Q: What is the target, and where is its binding site?

A: It is an ArsR family transcriptional regulator from Halobacteria, possibly just one domain of it. The site is a mostly helical surface that mixes hydrophobic and charged side chains. All structures and binding outcomes here are computed predictions, not measurements.

Q: Here is the target sequence: MRGKRSEAIEIGDEAKHTDDWTDEMPGVDRVISVALTIEQPRTADWIAEQAAVSPTTARSHLERLVDLHILSAVEQRGAKTYYPDAAYQRFKEVSQLIEEHTRNEIETIAVTAKEDIEELRETYDVESPDELRKLATAEDTSSTEAREYFKKASEWDSHLHTVSIAEEALERYEKFSDHYQPSVDSAV

And here is the starting design, a 64-residue minibinder: SDLEERLYEFFKENPNYFTIFYILFGGKAEDVEAVLKDPEKMRDFIRKQLQNPPYRYFLEEFLQ

Here is the predicted structure of the unmutated complex.
């Protein structure tokens, strides 16, 4: 068995391909678009088909996205599958909220969501969405009531998510606003 | 800044990562080659992202 030093050297030459890089990254935008919209783990072959690229091309892009922690990978039934990384998705949600709103608007979003949660707790006399779902499955709950309870439980989950994202955005907003002050005020 | 220069040097040596970064932060894929070949455009794009505090934090952690 012979180790091939030429393969290691060839791997080390990636930097000199800067001028030709876009020729080596066909369809990266399509792979990114497909991968960030999937709702369950998908194989590289599935993603390649949706993005209209070869499976080899898709795997190459997906591996870079996993290395950047934009995607996560998990093995399912002996095949590697990919899905949006939860930490990256949360980062994007928080960042978009900060970009689209003032601090005061984010505070209002959080307060409104908390008020909606409290209204649900009071209306249904339960403490959580799971408790509301439990009521929906009770023997004496009509199908109409059950449908309403499941709908309201989902709305409650959405409010909880909104509070979580808004509170994180407010925490990061204070940290980051000190970062900008000197450059904005400097007149030299 | 020191962070801006470190990011520029990393992306210059790793254009595949710059391409992904550029697209994720709003750049158009068809513009990537022109930006990669123009140090001022690449630095301007990096600097713009560093003025957005969440993106600055993300990029600082990426370099760790």
């Amino acid at each position: 068995m012979r180790g091939k030093r030429s393969e290691a050297i060839e791997i080390g030459d990636e930097a000199k391909h800067t001028d030709d890089w876009t020729d080596e990254m066909p369809g990266v935008d399509r792979v990114i678009s497909v991968a960030l919209t999937i709702e369950q783990p998908r194989t590289a072959d599935w993603i390649a088909e949706q993005a209209a690229v070869s499976p080899t091309t898709a795997r190459s892009h997906l591996e870079r996205l996993v290395d950047l922690h934009i995607l996560s990978a998990v093995e399912q039934r002996g095949a590697k599958t990919y899905y949006p990384d939860a930490a990256y998705q949360r980062f994007k949600e928080v960042s978009q909220l900060i970009e689209e709103h003032t601090r005061n608007e984010i505070e209002t979003i959080a307060v409104t969501a908390k008020e909606d949660i409290e209204e649900l707790r009071e209306t249904y006399d339960v403490e959580s969405p799971d408790e509301l779902r439990k009521l929906a499955t009770a023997e004496d709950t009509s199908s109409t009531e059950a449908r309403e309870y499941f709908k309201k439980a989902s709305e409650w989950d959405s409010h909880l998510h909104t509070v979580s994202i808004a509170e994180e955005a407010l925490e990061r907003y204070e940290k980051f606003s000190d970062h900008y002050q000197p450059s904005v005020d400097s007149a030299v | 800044s020191d962070l801006e220069e470190r990011l520029y040097e990393f992306f210059k040596e790793n254009p595949n990562y710059f391409t992904i970064f550029y697209i994720l932060f709003g750049g158009k894929a068809e513009d990537v080659e022109a930006v990669l070949k123009d140090p001022e455009k690449m630095r301007d794009f990096i600097r713009k992202q560093l003025q957005n505090p969440p993106y600055r934090y993300f990029l600082e952690e990426f370099l760790q």

Each mutant is made from the best binder so far, the incumbent, and compared with it. What's the verdict on I to A at position 23 with L to Q at position 24?

A: Unfavourable, with weaker predicted binding. Both edits remove large hydrophobic side chains from the binder's second helix. Neither the start nor this mutant is placed reliably on the target, so contacts can't explain the drop.

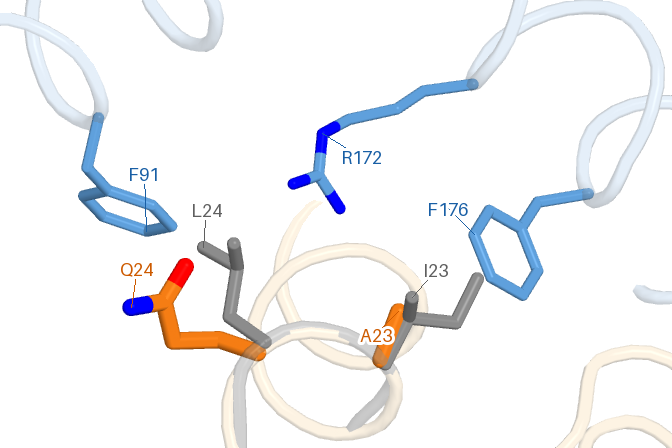
The edits I to A at position 23 and L to Q at position 24, with old side chains gray, new ones orange, and target F91, R172 and F176 blue. The close-ups each come from a single predicted structure, whose polar contacts are dashed; some don't hold up in repeat predictions, and the text doesn't count them.

Q: True or false: R to S at position 56 would boost the binder's affinity.

A: False; predicted affinity stays about level. The small serine, in the binder's fifth helix, makes no consistent contact with the target, and the start remains the incumbent.

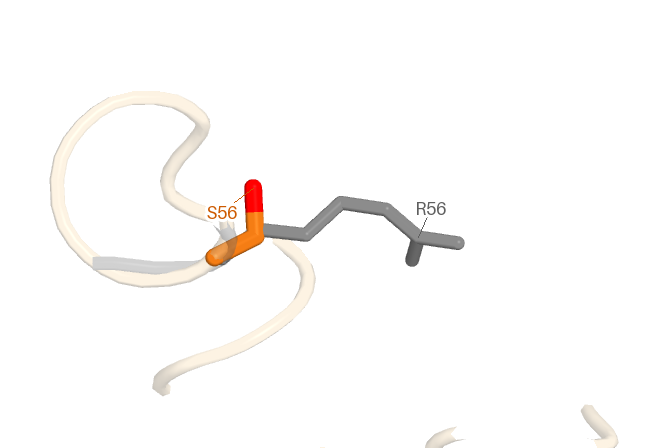
The edit R to S at position 56, with no target residue near enough to draw.

Q: Is the mutant with I to K at position 20 and P to V at position 54 a poorer binder than the incumbent?

A: Yes, it is predicted to be poorer. The second helix gains a charge and the fifth trades proline for a branched side chain. With no dependable placement on the target, neither edit can be singled out.

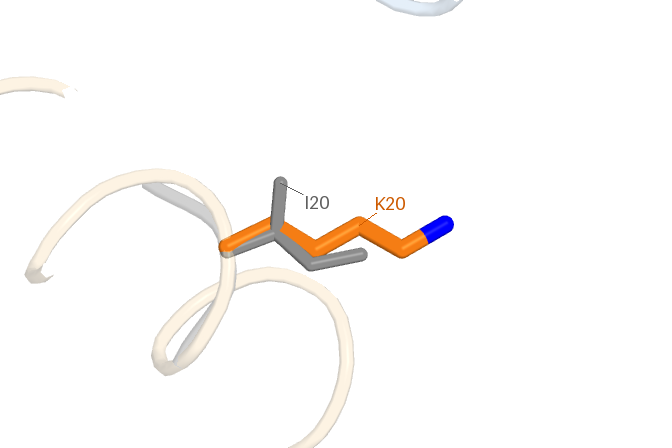
The edit I to K at position 20, with no target residue in range.

Q: Would Y to W at position 17 with V to S at position 32 make a stronger or a weaker candidate?

A: Weaker, the prediction suggests. An aromatic side chain grows in the second helix, and a hydrophobic one turns polar in the third. How this mutant sits on the target is uncertain, and so is the cause.

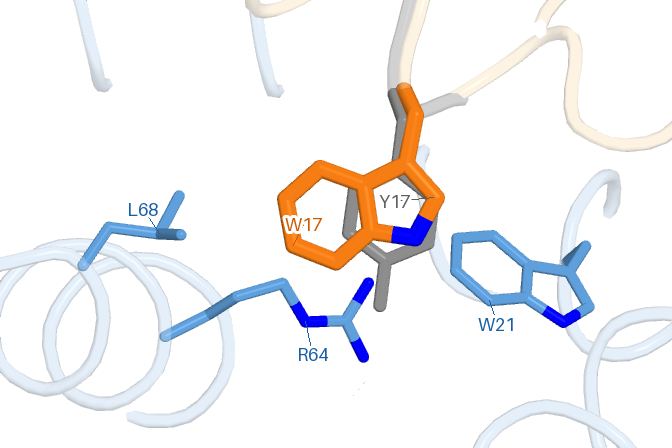
The edit Y to W at position 17, with target W21, R64 and L68.

Q: Is binding worse or better with R to K at position 56?

A: Neither; modelled binding is about unchanged. Lysine keeps the positive charge but, like serine, finds no lasting partner on the target. Charge here seems to matter little in the starting design.

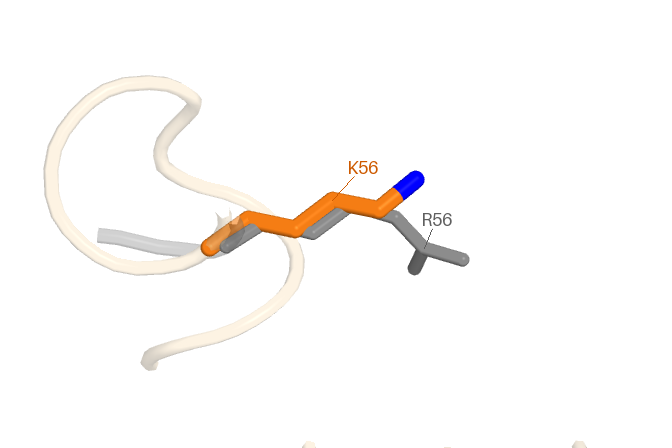
The edit R to K at position 56, with no target residue close enough to show.

Q: Does K to E at position 37 represent an improvement?

A: No; predicted binding is neither better nor worse. The edit reverses a charge in the third helix, but the glutamate doesn't engage the target steadily, which may be why so little changes.

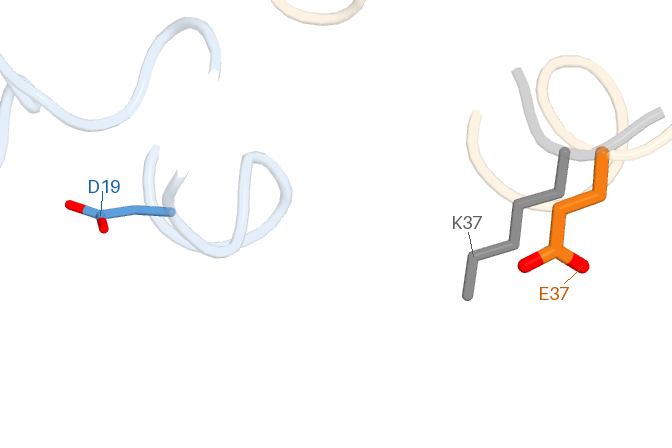
The edit K to E at position 37, with target D19.

Q: What's the verdict on A to Y at position 29?

A: Neutral, with computed binding much the same. The new ring, in the third helix, rests against target P26, V28 and D29. Those contacts bring no clear gain, so the edit isn't kept.

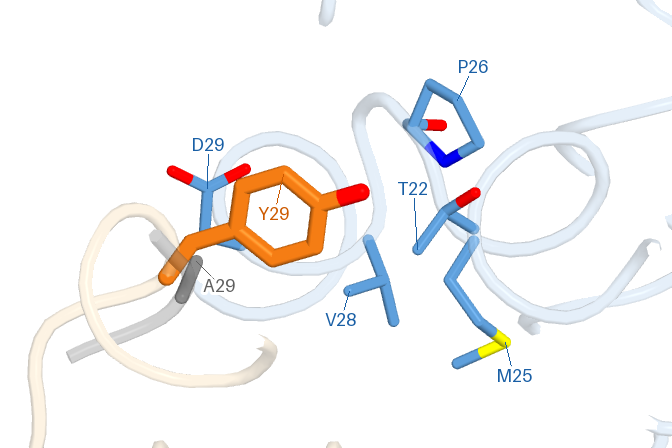
The edit A to Y at position 29, with target P26, V28 and D29.

Q: True or false: E to A at position 13 would boost affinity.

A: False; expected affinity stays roughly level. Taking a negative charge off the first helix leaves the binder's position on the target unresolved.

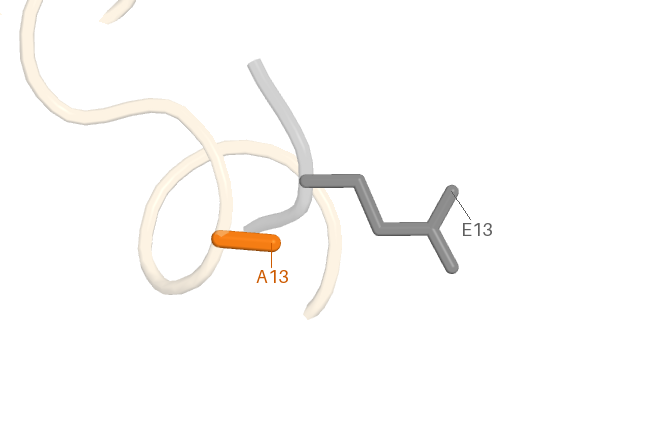
The edit E to A at position 13, with no target residue near enough to draw.

Q: Is the mutant with V to K at position 32 and E to V at position 33 a poorer binder than the incumbent?

A: Yes, a poorer one as modelled, and there are no trustworthy contacts to say why. Both mutants that replace binder V32 fare worse, so it may help the third helix pack, but each also carries another edit.

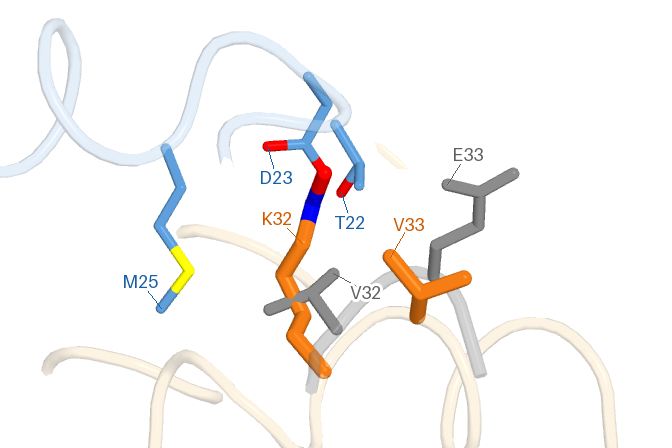
The edits V to K at position 32 and E to V at position 33, with target T22, D23 and M25.

Q: Would P to S at position 54 make a stronger or a weaker candidate?

A: Far stronger, by the prediction, and this mutant becomes the incumbent. The start has no settled placement, whereas here binder S54, in the fifth helix, lies against target S95 and hydrogen bonds to it. Proline restricts the backbone and lacks an amide hydrogen, so its removal may let this helix fit the target. The earlier valine removes it too, but the accompanying edit at position 20 clouds that comparison.

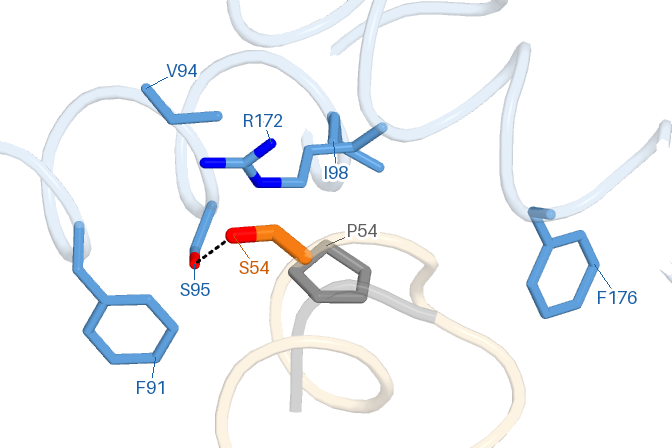
The edit P to S at position 54, with target F91, V94, S95, I98 and R172.

Q: Is binding worse or better with S to M at position 54 and Y to E at position 57?

A: Worse, as predicted. Binder M54 gives up the hydrogen bond to target S95 and spreads across F91, V94, S95, I98 and R172. Binder E57 forms a salt bridge with target R172, where the tyrosine had packed. Elsewhere, binder F25 loses target F91, and binder P53 loses target R172 and Y173. Those losses may outweigh the new contacts, and neither edit is kept.

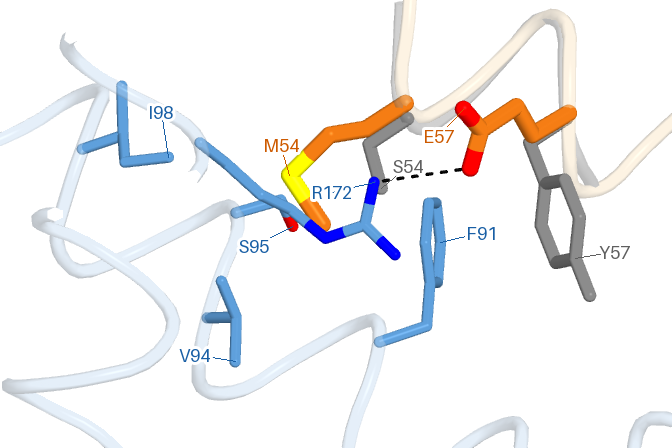
The edits S to M at position 54 and Y to E at position 57, with target F91, V94, S95, I98 and R172.

Q: Does N to V at position 16 with Y to K at position 55 represent an improvement?

A: Yes, a predicted improvement, and both edits join the incumbent. In the second helix, binder N16 hydrogen bonds to target E24 and touches M25, while valine nestles among target W21, M25 and R64, a largely hydrophobic setting that should suit it. Binder K55 keeps the tyrosine's contacts with target F91 and S95, and replaces a hydrogen bond to E99 with a salt bridge. Either edit could be responsible. Binder S54 also loses its hydrogen bond to target S95, suggesting that bond is dispensable.

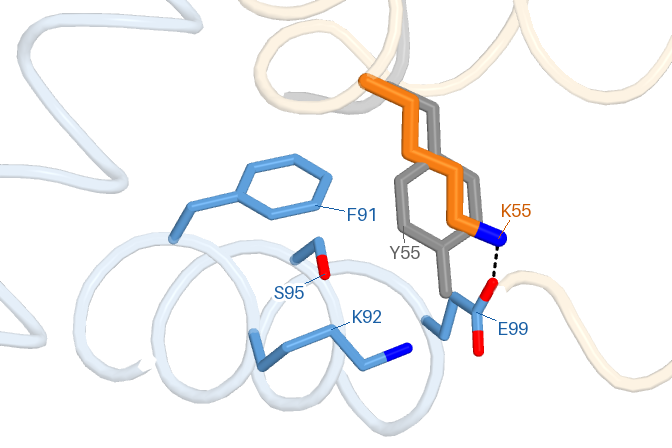
The edit Y to K at position 55, with target F91, K92, S95 and E99.

Q: What's the verdict on S to M at position 54 by itself?

A: Neutral; predicted binding is about unchanged, so serine stays. Serine touches only target S95, and methionine adds F91, V94 and R172, though binder K55 slips off target S95. That such different side chains do equally well suggests the earlier gain owes more to losing proline than to serine itself.

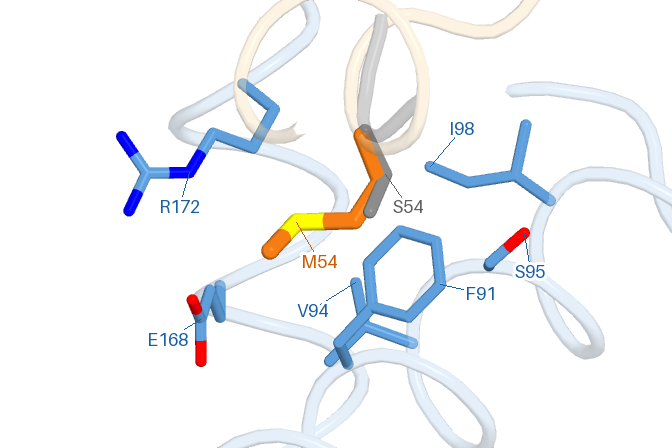
The edit S to M at position 54, with target F91, V94, S95 and R172.

Q: True or false: F to M at position 58 would boost affinity.

A: False; predicted affinity falls sharply. Either side chain reaches from the fifth helix to target Y88 and F91. Binder K55 loses target S95, but it does so in the previous, neutral mutant too, so the contacts don't explain so large a drop. A flat, rigid ring plausibly fits these two aromatic residues much better than a flexible chain does.

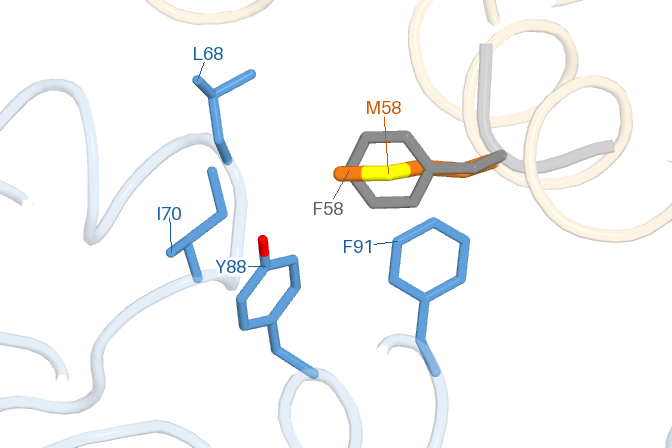
The edit F to M at position 58, with target L68, I70, Y88 and F91.

Q: Is the mutant with R to Y at position 56 a poorer binder than the incumbent?

A: No, it is predicted to bind better, and it becomes the incumbent. Both side chains lean on target F176, but tyrosine offers it an aromatic partner. Next door, binder Y57 leaves target R172, settles against K175, and hydrogen bonds to the backbone of K175 and F176. The gain may come partly from this repositioned neighbour.

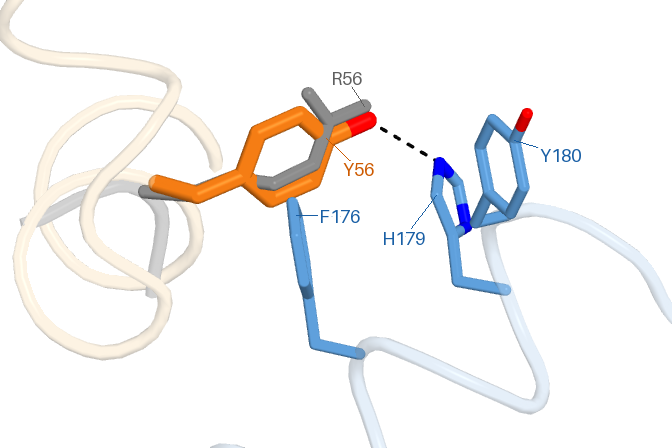
The edit R to Y at position 56, with target F176, H179 and Y180.

Q: Would L to A at position 24 make a stronger or a weaker candidate?

A: Weaker, it seems from the prediction. Binder L24 sits against target I70 and Y88, whereas alanine only grazes L36 and Y88. The binder shifts, so that its I20 meets target I32 and L65 and its T19 leaves target M25. Leucine probably fills a hydrophobic space, and the shift doesn't make up for its loss.

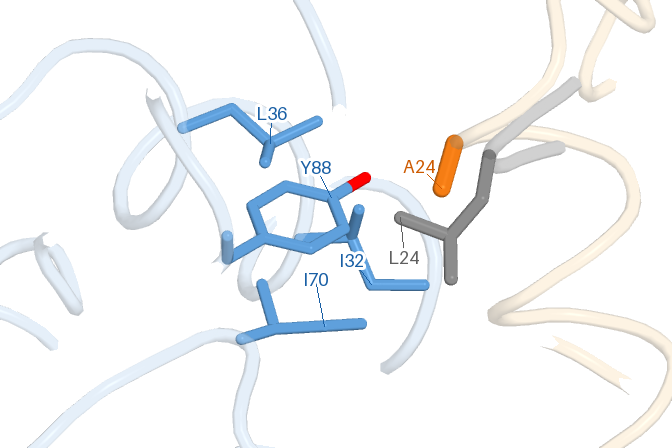
The edit L to A at position 24, with target I32, L36, I70 and Y88.

Q: Is binding worse or better with F to Y at position 10 and F to K at position 25?

A: Far worse, as modelled, and the binder no longer has a reliable placement. In the incumbent, F10 in the first helix has no regular target contact, while F25 meets target F91. Putting a charge against that ring is the likelier cause, but the edit at position 10 could also disturb the binder's fold.

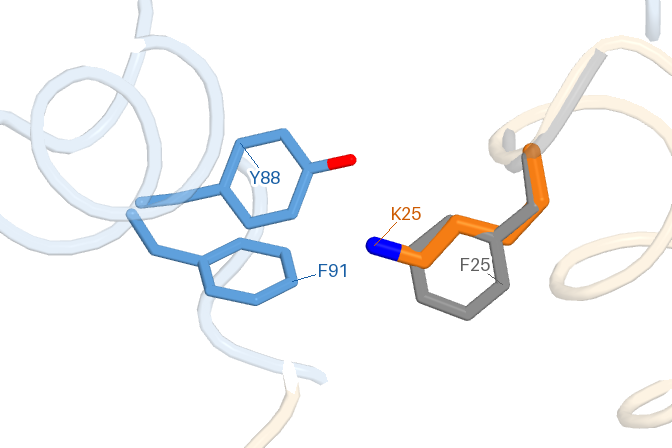
The edit F to K at position 25, with target Y88 and F91.

Q: Does Y to E at position 57 by itself represent an improvement?

A: No; predicted binding is neither better nor worse, so tyrosine stays. Binder Y57 lies along target K175 and F176 and hydrogen bonds to their backbone. Glutamate instead contacts target R172 and K175 and forms salt bridges with them, apparently an even trade. This edit and methionine at position 54 are each neutral alone yet worse together, but the incumbents differ, so that doesn't prove they interfere.

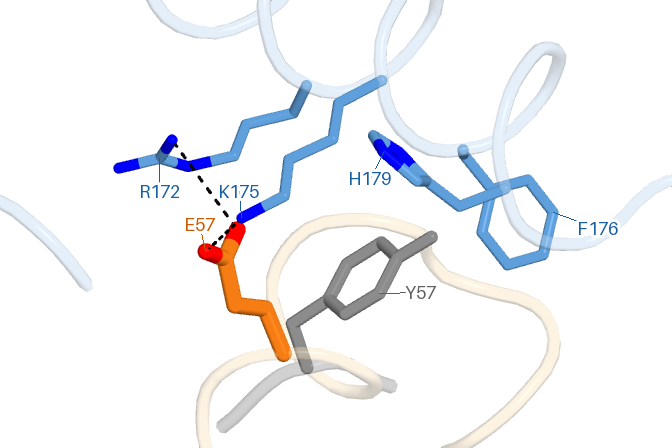
The edit Y to E at position 57, with target R172, K175, F176 and H179.

Q: Which design is best overall?

A: The one carrying N to V at position 16, P to S at position 54, Y to K at position 55 and R to Y at position 56. It is predicted to bind far better than the start, with a confidently modelled interface.

Its sequence is: SDLEERLYEFFKENPVYFTIFYILFGGKAEDVEAVLKDPEKMRDFIRKQLQNPSKYYFLEEFLQ

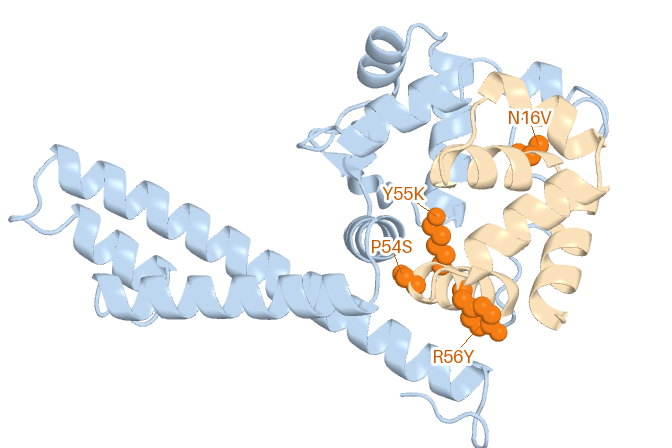
The whole final complex, with the target pale blue, the binder pale orange, and side chains that differ from the start as orange spheres.

Q: What does this target want from a binder?

A: The predictions favour hydrophobic packing from the binder's second and fifth helices. Around target I70, Y88 and F91, that means a bulky side chain like leucine at binder position 24, an aromatic ring at 58 and probably another at 25. Valine at binder position 16 suits target W21 and M25, and lysine at binder position 55 pairs with target E99, though their benefit is only seen together. Binder Y17, I20, I23, N52 and P53 also line the interface, but no mutant isolates their roles.

Near target F176, the predictions favour tyrosine over arginine at binder position 56, while position 57 takes either tyrosine for backbone hydrogen bonds or glutamate for salt bridges. Position 54 accepts serine or methionine. The predictions argue against proline at 54, alanine at 24, methionine at 58 and, less certainly, lysine at 25.